# Redesigning a minibinder for UPF0102 protein N3C_0507

The target is UPF0102 protein N3C_0507, from Clostridia.

Target sequence: MINTKEIGSYGENIALEYLLNRGYKLISKNFKSHFGEIDIIVKDKDLICFVEVKTRYNNNFGLPSQSIDKNKQKRIKKASLLFVNKEKLFNFNLRYDVVEIFLNYKDDSYTINHLENAF

Starting binder sequence: MKSFKEQLREAFEKFREKVKKARENDPDPEGFEVEDDDADAAELIADMLAQGPPMSESVVERILEILGIKPVPPEQ

Modelled complex:
């Protein structure tokens, strides 16, 4: 019923609401650049946090927990510097987070794992 | 001892030379496979450095990481 693109968007909305409830302020959502894409960019005082959202159904048996591959990490970091340059955020501290959303197949429940300073 | 400014300048020049050499090793425009990412990153960093505003240590460290160099703390 829900395709991969819709699942990703759903998970990103969950992650954004989670971050807003934790006191972060949204700066940008789905920032796209020729280096790559950044799912969510939020601010907390002098910290700019670049967030990668990973959405998947409940821990599938046999699948390893995966970190973001190194090439994607590099692309996100390059894209973040482009964003910093465009928005003139040179005096901010930068942090790169992962927010994992685990959807339940059986109902509308989900869990969130927020990995601060993930990469 | 080298300051962060000197480290950035040196790292950037090394990075630009690397990108230049990669383009020279693939001079055929029709067979051009040089990663635009490297050239675009050099242009971005050049633009950031040319603006001259104060940069946080976090921003400097990220630039150096992209340029492939580990920062050395500035002198006291």
């Amino acid at each position: 019923m829900i395709n991969t693109k819709e699942i990703g968007s759903y998970g990103e909305n969950i992650a954004l609401e989670y971050l807003l409830n934790r006191g972060y302020k949204l700066i940008s959502k789905n920032f796209k650049s020729h280096f790559g894409e950044i799912d969510i960019i939020v601010k907390d005082k002098d910290l700019i946090c670049f967030v990668e959202v990973k959405t998947r159904y409940n821990n599938n048996f046999g699948l390893p927990s995966q970190s973001i591959d190194k090439n994607k990490q590099k692309r996100i970091k390059k894209a973040s510097l482009l964003f910093v340059n465009k928005e003139k955020l040179f005096n901010f501290n930068l942090r790169y987070d992962v927010v994992e959303i685990f959807l339940n197949y059986k109902d509308d429940s989900y869990t969130i794992n927020h990995l601060e300073n993930a990469f | 001892m080298k300051s962060f400014k000197e480290q950035l300048r040196e790292a950037f020049e090394k990075f630009r030379e690397k990108v230049k050499k990669a383009r020279e090793n693939d001079p055929d425009p029709e067979g051009f496979e040089v990663e635009d990412d490297d050239a675009d990153a050099a242009e971005l960093i050049a633009d950031m450095l040319a603006q001259g505003p104060p940069m946080s240590e976090s921003v400097v460290e990220r630039i150096l990481e992209i340029l492939g160099i580990k920062p050395v703390p500035p002198e006291q």

Every structure here is a computed model of binder and target together, and every outcome is a prediction from such models, not a measurement.

## 1. Q51I, R62Q, E65F

In binder helix 2, Q51 hydrogen-bonds to target N85 and K88 and touches F90. In helix 3, R62 lies against target K77, L81 and Y96, while binder E65 forms a salt bridge with that same lysine.

The three mutations are predicted to be harmless but bring no gain, so the start remains the working design. I51 retains only target F90, F65 rests on target K74 and K77, and Q62 hydrogen-bonds to K77. Removing a positive charge beside this lysine may offset the lost polar bonds.

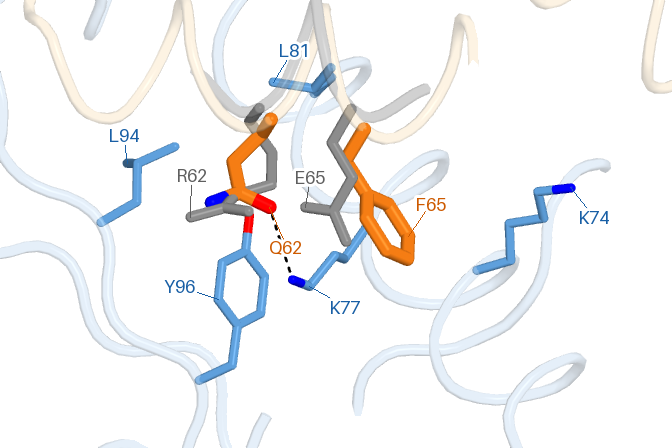
R62Q and E65F are shown with old side chains in gray, new ones in orange, and target K74, K77, L81 and Y96 in blue. Here and below, any dashes link polar atoms that lie close in one sampled model; the discussion ignores those that don't recur across predictions.

## 2. P54I, S56D, E65Q

In the binder loop between helices 2 and 3, P54 grazes target F90 and N91. Binder S56 touches target N91, pairs backbone to backbone with F90, and hydrogen-bonds to the F92 backbone. E65 supplies the salt bridge to target K77.

This candidate is predicted to be very harmful and is dropped. It has no reliably modelled binding position. Aspartate may fit poorly against the target backbone where serine sat, though the other mutations could contribute.

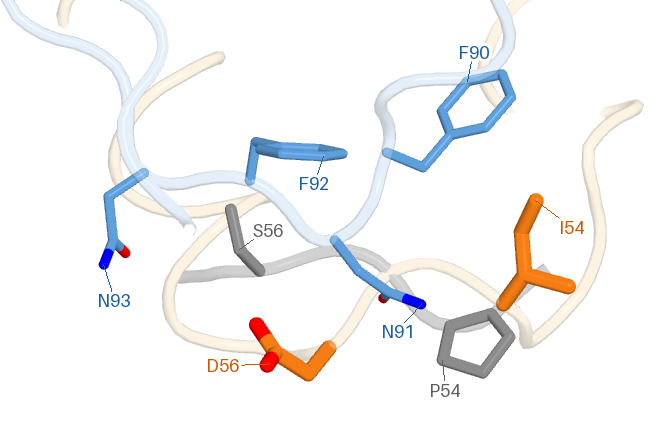
S56D and P54I are overlaid on the earlier design's pose, beside target F90, N91, F92 and N93.

## 3. D40E, L44E, R62K

On binder helix 2, D40 hydrogen-bonds to target H34 and touches F35, and L44 nestles among target F35, L81, L82 and N85. R62 contacts target K77, L81 and Y96.

Together the mutations are predicted to be severely harmful, and the working design stands. The complex is too uncertain to read new contacts. L44E is the likeliest culprit, since burying a charge among nonpolar side chains is costly.

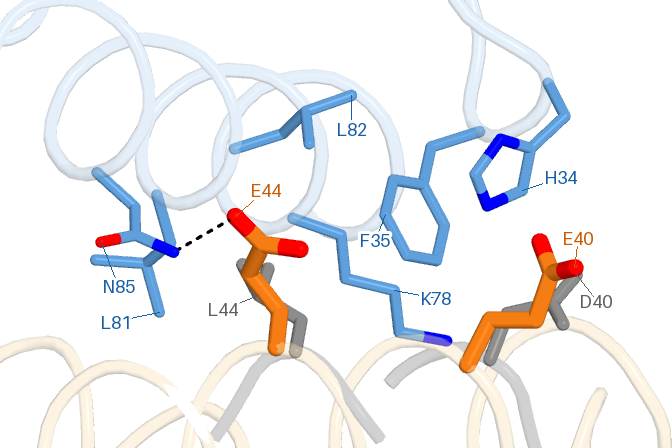
L44E and D40E appear with target H34, F35, L81, L82 and N85.

## 4. D37E, E65M, I66L

Binder loop residue D37 touches target F35 and forms a salt bridge with K78. On helix 3, E65 pairs with target K77, and I66 leans on target K78 and L81.

The set is predicted to be harmful and is not kept. E37 preserves the salt bridge but leaves target F35, M65 makes no lasting contact, and L66 touches only target K78. Binder Q51 also loses its bond to target N85. Several small losses probably add up, even though two substitutions are conservative.

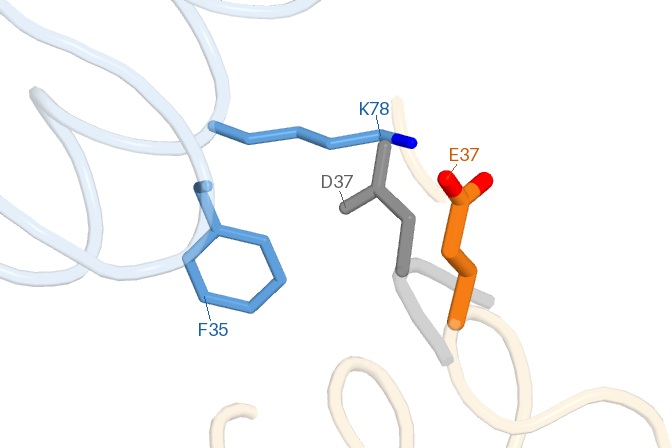
D37E is shown beside target F35 and K78.

## 5. A41L

A41, on binder helix 2, touches only target F35.

Leucine here is predicted to be helpful, and this candidate becomes the working design. L41 reaches both F35 and K78 of the target. Elsewhere, binder I66 gains contact with target K77, while Q51 loses its bond to target N85. As the only mutation, A41L earns the credit. It probably fills space between the aromatic ring and the lysine's hydrocarbon stem.

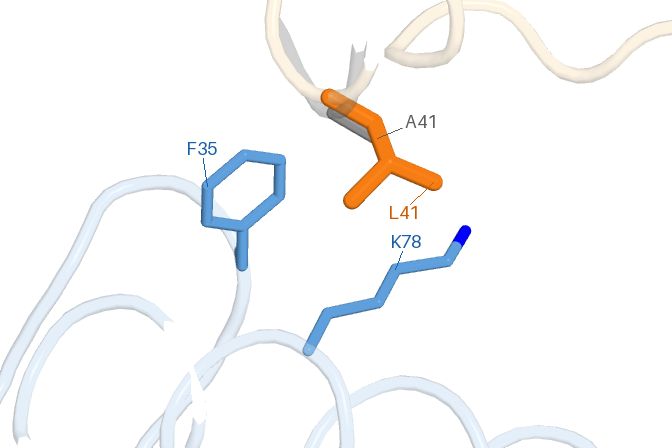
A41L appears with target F35 and K78.

## 6. R16K

R16 sits on binder helix 1 and makes no persistent contact with the target.

The swap is predicted to be harmless, with no real benefit, and is not carried forward. K16 does not engage the target either. Keeping the same charge away from the interface presumably changes little.

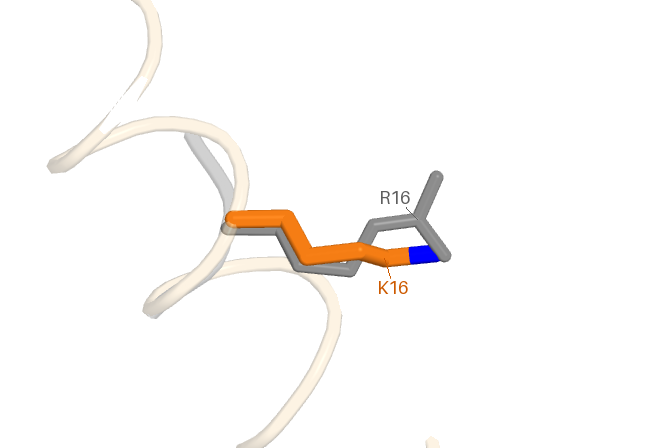
R16K is shown with no target residue near enough to draw.

## 7. P54L, S58N, I66T

Binder loop residue P54 skims target F90 and N91. On helix 3, S58 touches target N93 and hydrogen-bonds to the L94 backbone, while I66 contacts target K77, K78 and L81.

This combination is predicted to be helpful, so all three mutations join the working design. L54 and N58 repeat their predecessors' contacts, and T66 keeps target K77 and L81 but leaves K78. Binder R62 stops resting on target K77 and L81 and gains a hydrogen bond to the L94 backbone. That rearrangement may explain the gain, but it cannot be assigned to one mutation.

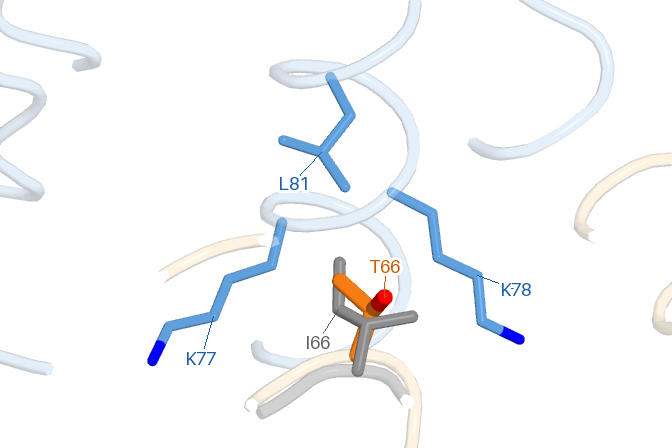
I66T is drawn with target K77, K78 and L81.

## 8. M55Q, V59A, I63A

Binder loop residue M55 lies against target F90. On helix 3, V59 touches target F90 and L94, and I63 touches target L81.

Replacing all three is predicted to be very harmful, and none is kept. A59 retains only target L94, and A63 hardly reaches target L81. Q55 takes over from binder S56 the backbone bond to target F90 and the contact with N91, while binder M48 loses the phenylalanine. The likely cause is too little nonpolar bulk over the target's hydrophobic patch, along with a shifted loop.

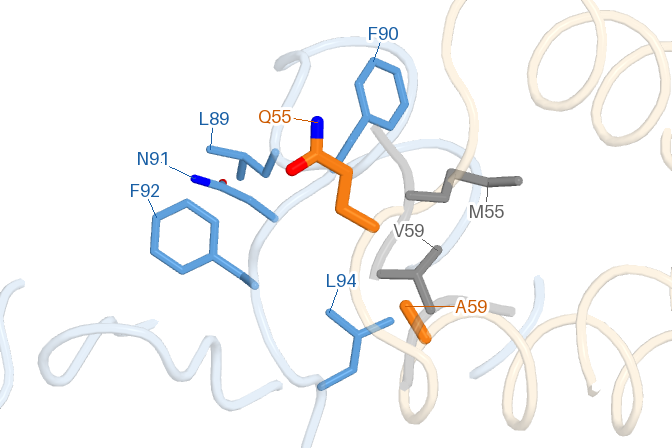
V59A and M55Q appear with target F90, N91, F92 and L94.

## 9. V60K

V60, on binder helix 3, has no sustained contact with the target.

Lysine is predicted to be harmful here, so valine stays. K60 makes no steady contact either, and the interface does not explain the result. One possibility is that lysine disturbs the binder's own fold.

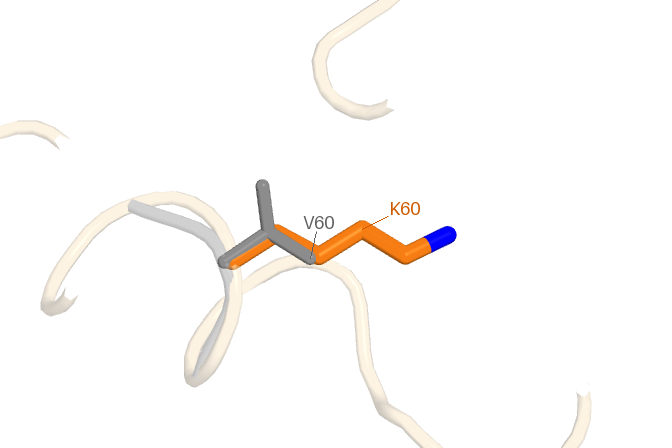
V60K is shown without target residues, as none lies close enough.

## 10. N25G, V59L, R62Q

Binder N25 sits in a loop off the interface. V59 touches target F90 and L94. R62 lies near target K77, contacts L94 and Y96, and bonds to the L94 backbone.

The candidate is predicted to be harmless but no better, leaving the working design unchanged. G25 stays out of contact, and L59 trades target L94 for V84 while keeping F90. Q62 hydrogen-bonds to target K77 instead of the L94 backbone, and binder D40 gains a bond to target H34. These exchanges may roughly cancel.

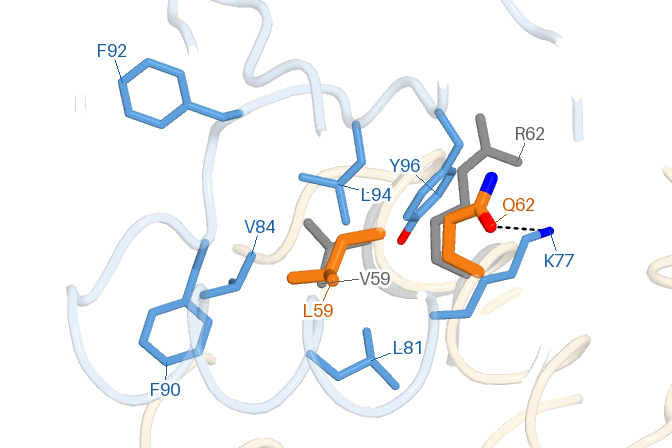
R62Q and V59L are drawn with target K77, V84, F90, L94 and Y96.

## 11. P53Y

In the working design, loop residue P53 has no stable contact with the target.

Tyrosine is predicted to be harmless, making little difference, and is not adopted here. Y53 lies against target K88 and F90, and binder Q51 gains a bond to target N85 and packing against K88. The added contacts do not explain the flat result, though they may be too exposed to contribute much.

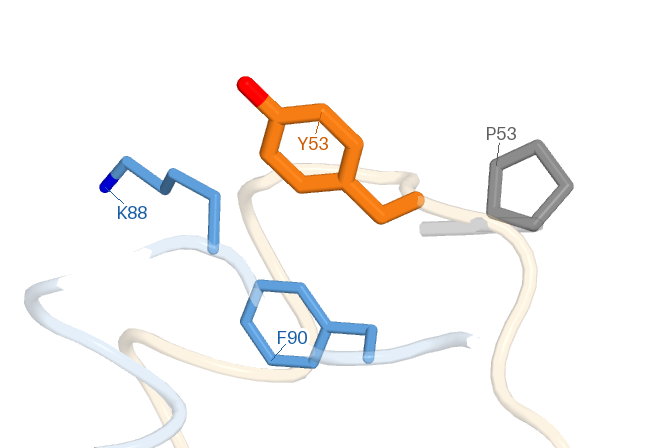
P53Y appears beside target K88 and F90, with the old binder overlaid on the new pose.

## 12. L44Y, M48W, E65Q

On binder helix 2, L44 contacts target F35, L81, L82 and N85, and M48 contacts target L81, N85 and F90. E65 forms its salt bridge with target K77.

These mutations are predicted to be strongly harmful and are discarded. No trustworthy binding arrangement emerges. Two bulky aromatic side chains may be more than this snug face of the helix can accommodate.

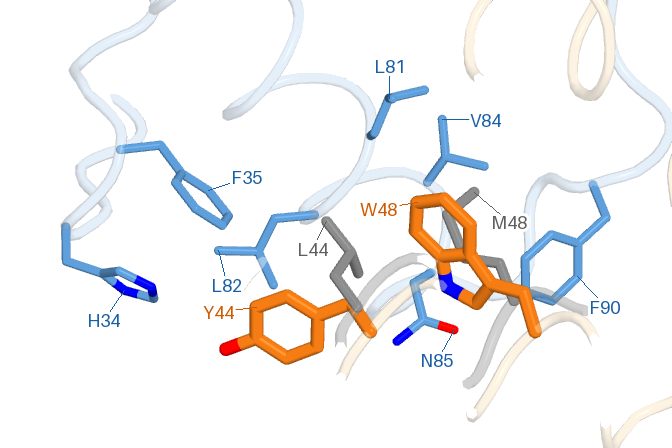
M48W and L44Y are shown with target F35, L81, L82, N85 and F90.

## 13. P53Y, V59L, I69A

Binder loop residues P53 and I69 make no lasting target contact, while V59 rests on target F90 and L94.

The trio is predicted to be helpful and enters the working design. Y53 meets target K88 and F90, L59 meets target V84 and F90, and A69 stays off the interface. Binder M48 loses target L81, and binder E65 loses its salt bridge.

P53Y made little difference alone, as did the set containing V59L in candidate 10. The two may cooperate around target F90, or I69A may act indirectly, but these comparisons cannot separate the possibilities.

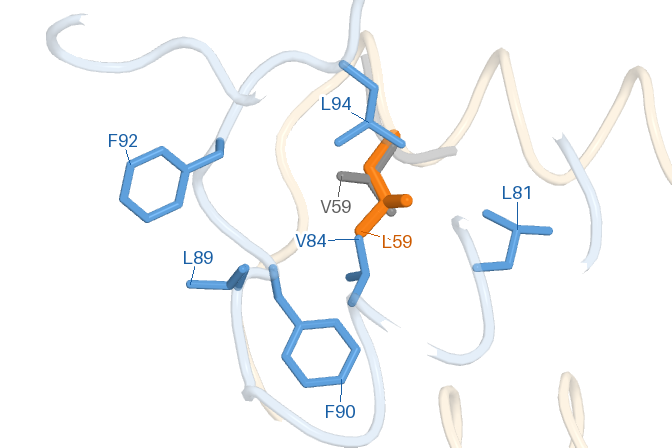
V59L is drawn with target L81, V84, F90 and L94.

## 14. M48A, M55L, L59K

Binder M48, M55 and L59 all touch target F90. M48 also contacts target N85, and L59 contacts target V84.

The change is predicted to be very harmful, so the working design is retained. The binder cannot be placed with confidence. Shortening residue 48 and charging residue 59 probably dismantles the nonpolar enclosure around target F90.

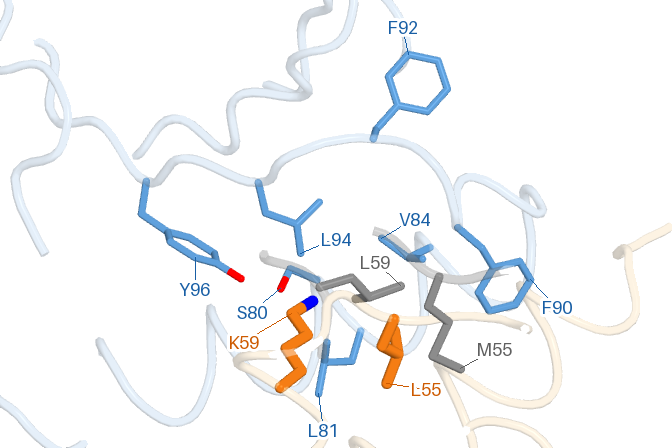
L59K and M55L are overlaid on the earlier design's pose, near target L81, V84, F90 and L94.

## 15. S56I, L59F, R62Q

Binder S56 bonds to the target backbone at F90 and F92, and L59 touches target V84 and F90. R62 bonds to the backbone of target L94 and rests on L94 and Y96.

This candidate is predicted to be severely harmful and is set aside. I56 touches target N91, F92 and N93 but makes neither backbone bond. F59 spreads across target L81, V84, F90 and L94, Q62 switches its hydrogen bond to target K77, and binder Y53 leaves target K88. Since R62Q appeared in harmless sets before, the lost bonds at 56 or crowding at 59 seem likelier causes.

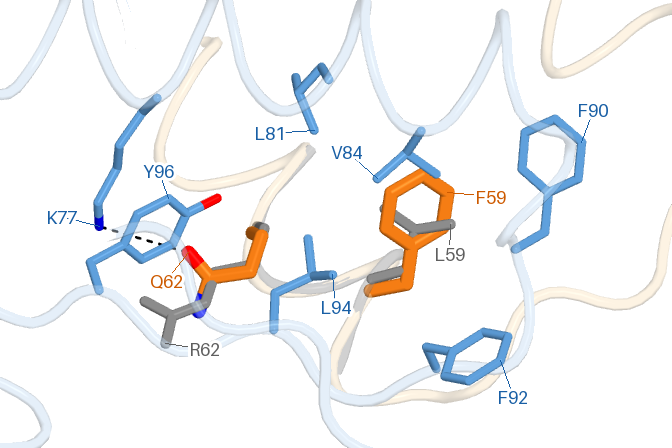
R62Q and L59F appear with target K77, L81, V84, F90, L94 and Y96.

## 16. E35P, D37N, S56A

Binder loop residue E35 forms salt bridges with target K74 and K78, and D37 pairs with target K78 and touches F35. S56 holds the target backbone at F90 and F92.

Mutating all three is predicted to be very harmful, and the working design stays. The model yields no dependable complex. Losing both negative charges and the serine hydroxyl plausibly loosens both ends of the interface.

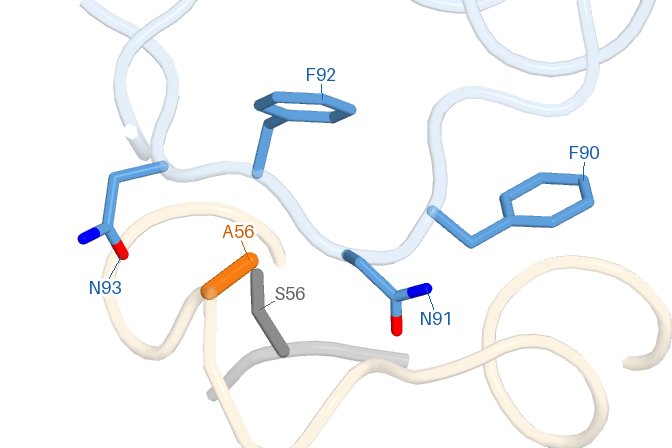
S56A is shown beside target F90, N91, F92 and N93.

## The final design and what the target favors

Candidate 13 is the best design overall and is predicted to be far better than the start. It carries A41L, P53Y, P54L, S58N, V59L, I66T and I69A.

Final binder sequence: MKSFKEQLREAFEKFREKVKKARENDPDPEGFEVEDDDADLAELIADMLAQGYLMSENLVERILETLGAKPVPPEQ

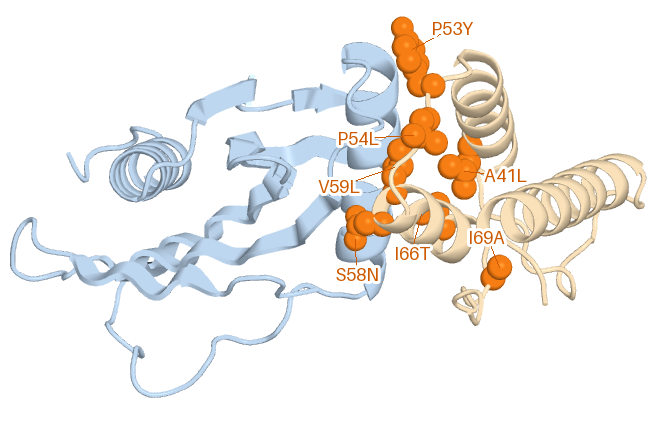
The whole final complex shows the target in pale blue, the binder in pale orange, and side chains that differ from the start as orange spheres.

The predictions favor medium-sized nonpolar side chains over the target's hydrophobic surface. Leucines at binder positions 41 and 44 cover target F35, with L41 the only gain traced to a single mutation. Binder M48, M55 and L59 surround target F90, with Y53 alongside, and binder L44 and I63 cover target L81.

Around this core, they favor well-placed polar groups. Binder S56, N58 and R62 hydrogen-bond to the target backbone from F90 to L94. Acidic binder residues 35 and 37 face target K78, with E35 also reaching K74, while the salt bridge from binder E65 appears dispensable.

The predictions argue against charges or large rings at binder positions 44 and 59, tryptophan at 48, alanine at 48, 59 or 63, and replacing S56. Each of these warnings comes from mutations made in groups, so individual blame is uncertain. Lysine at 60 is disfavored on its own, which shows that a position can matter without touching the target.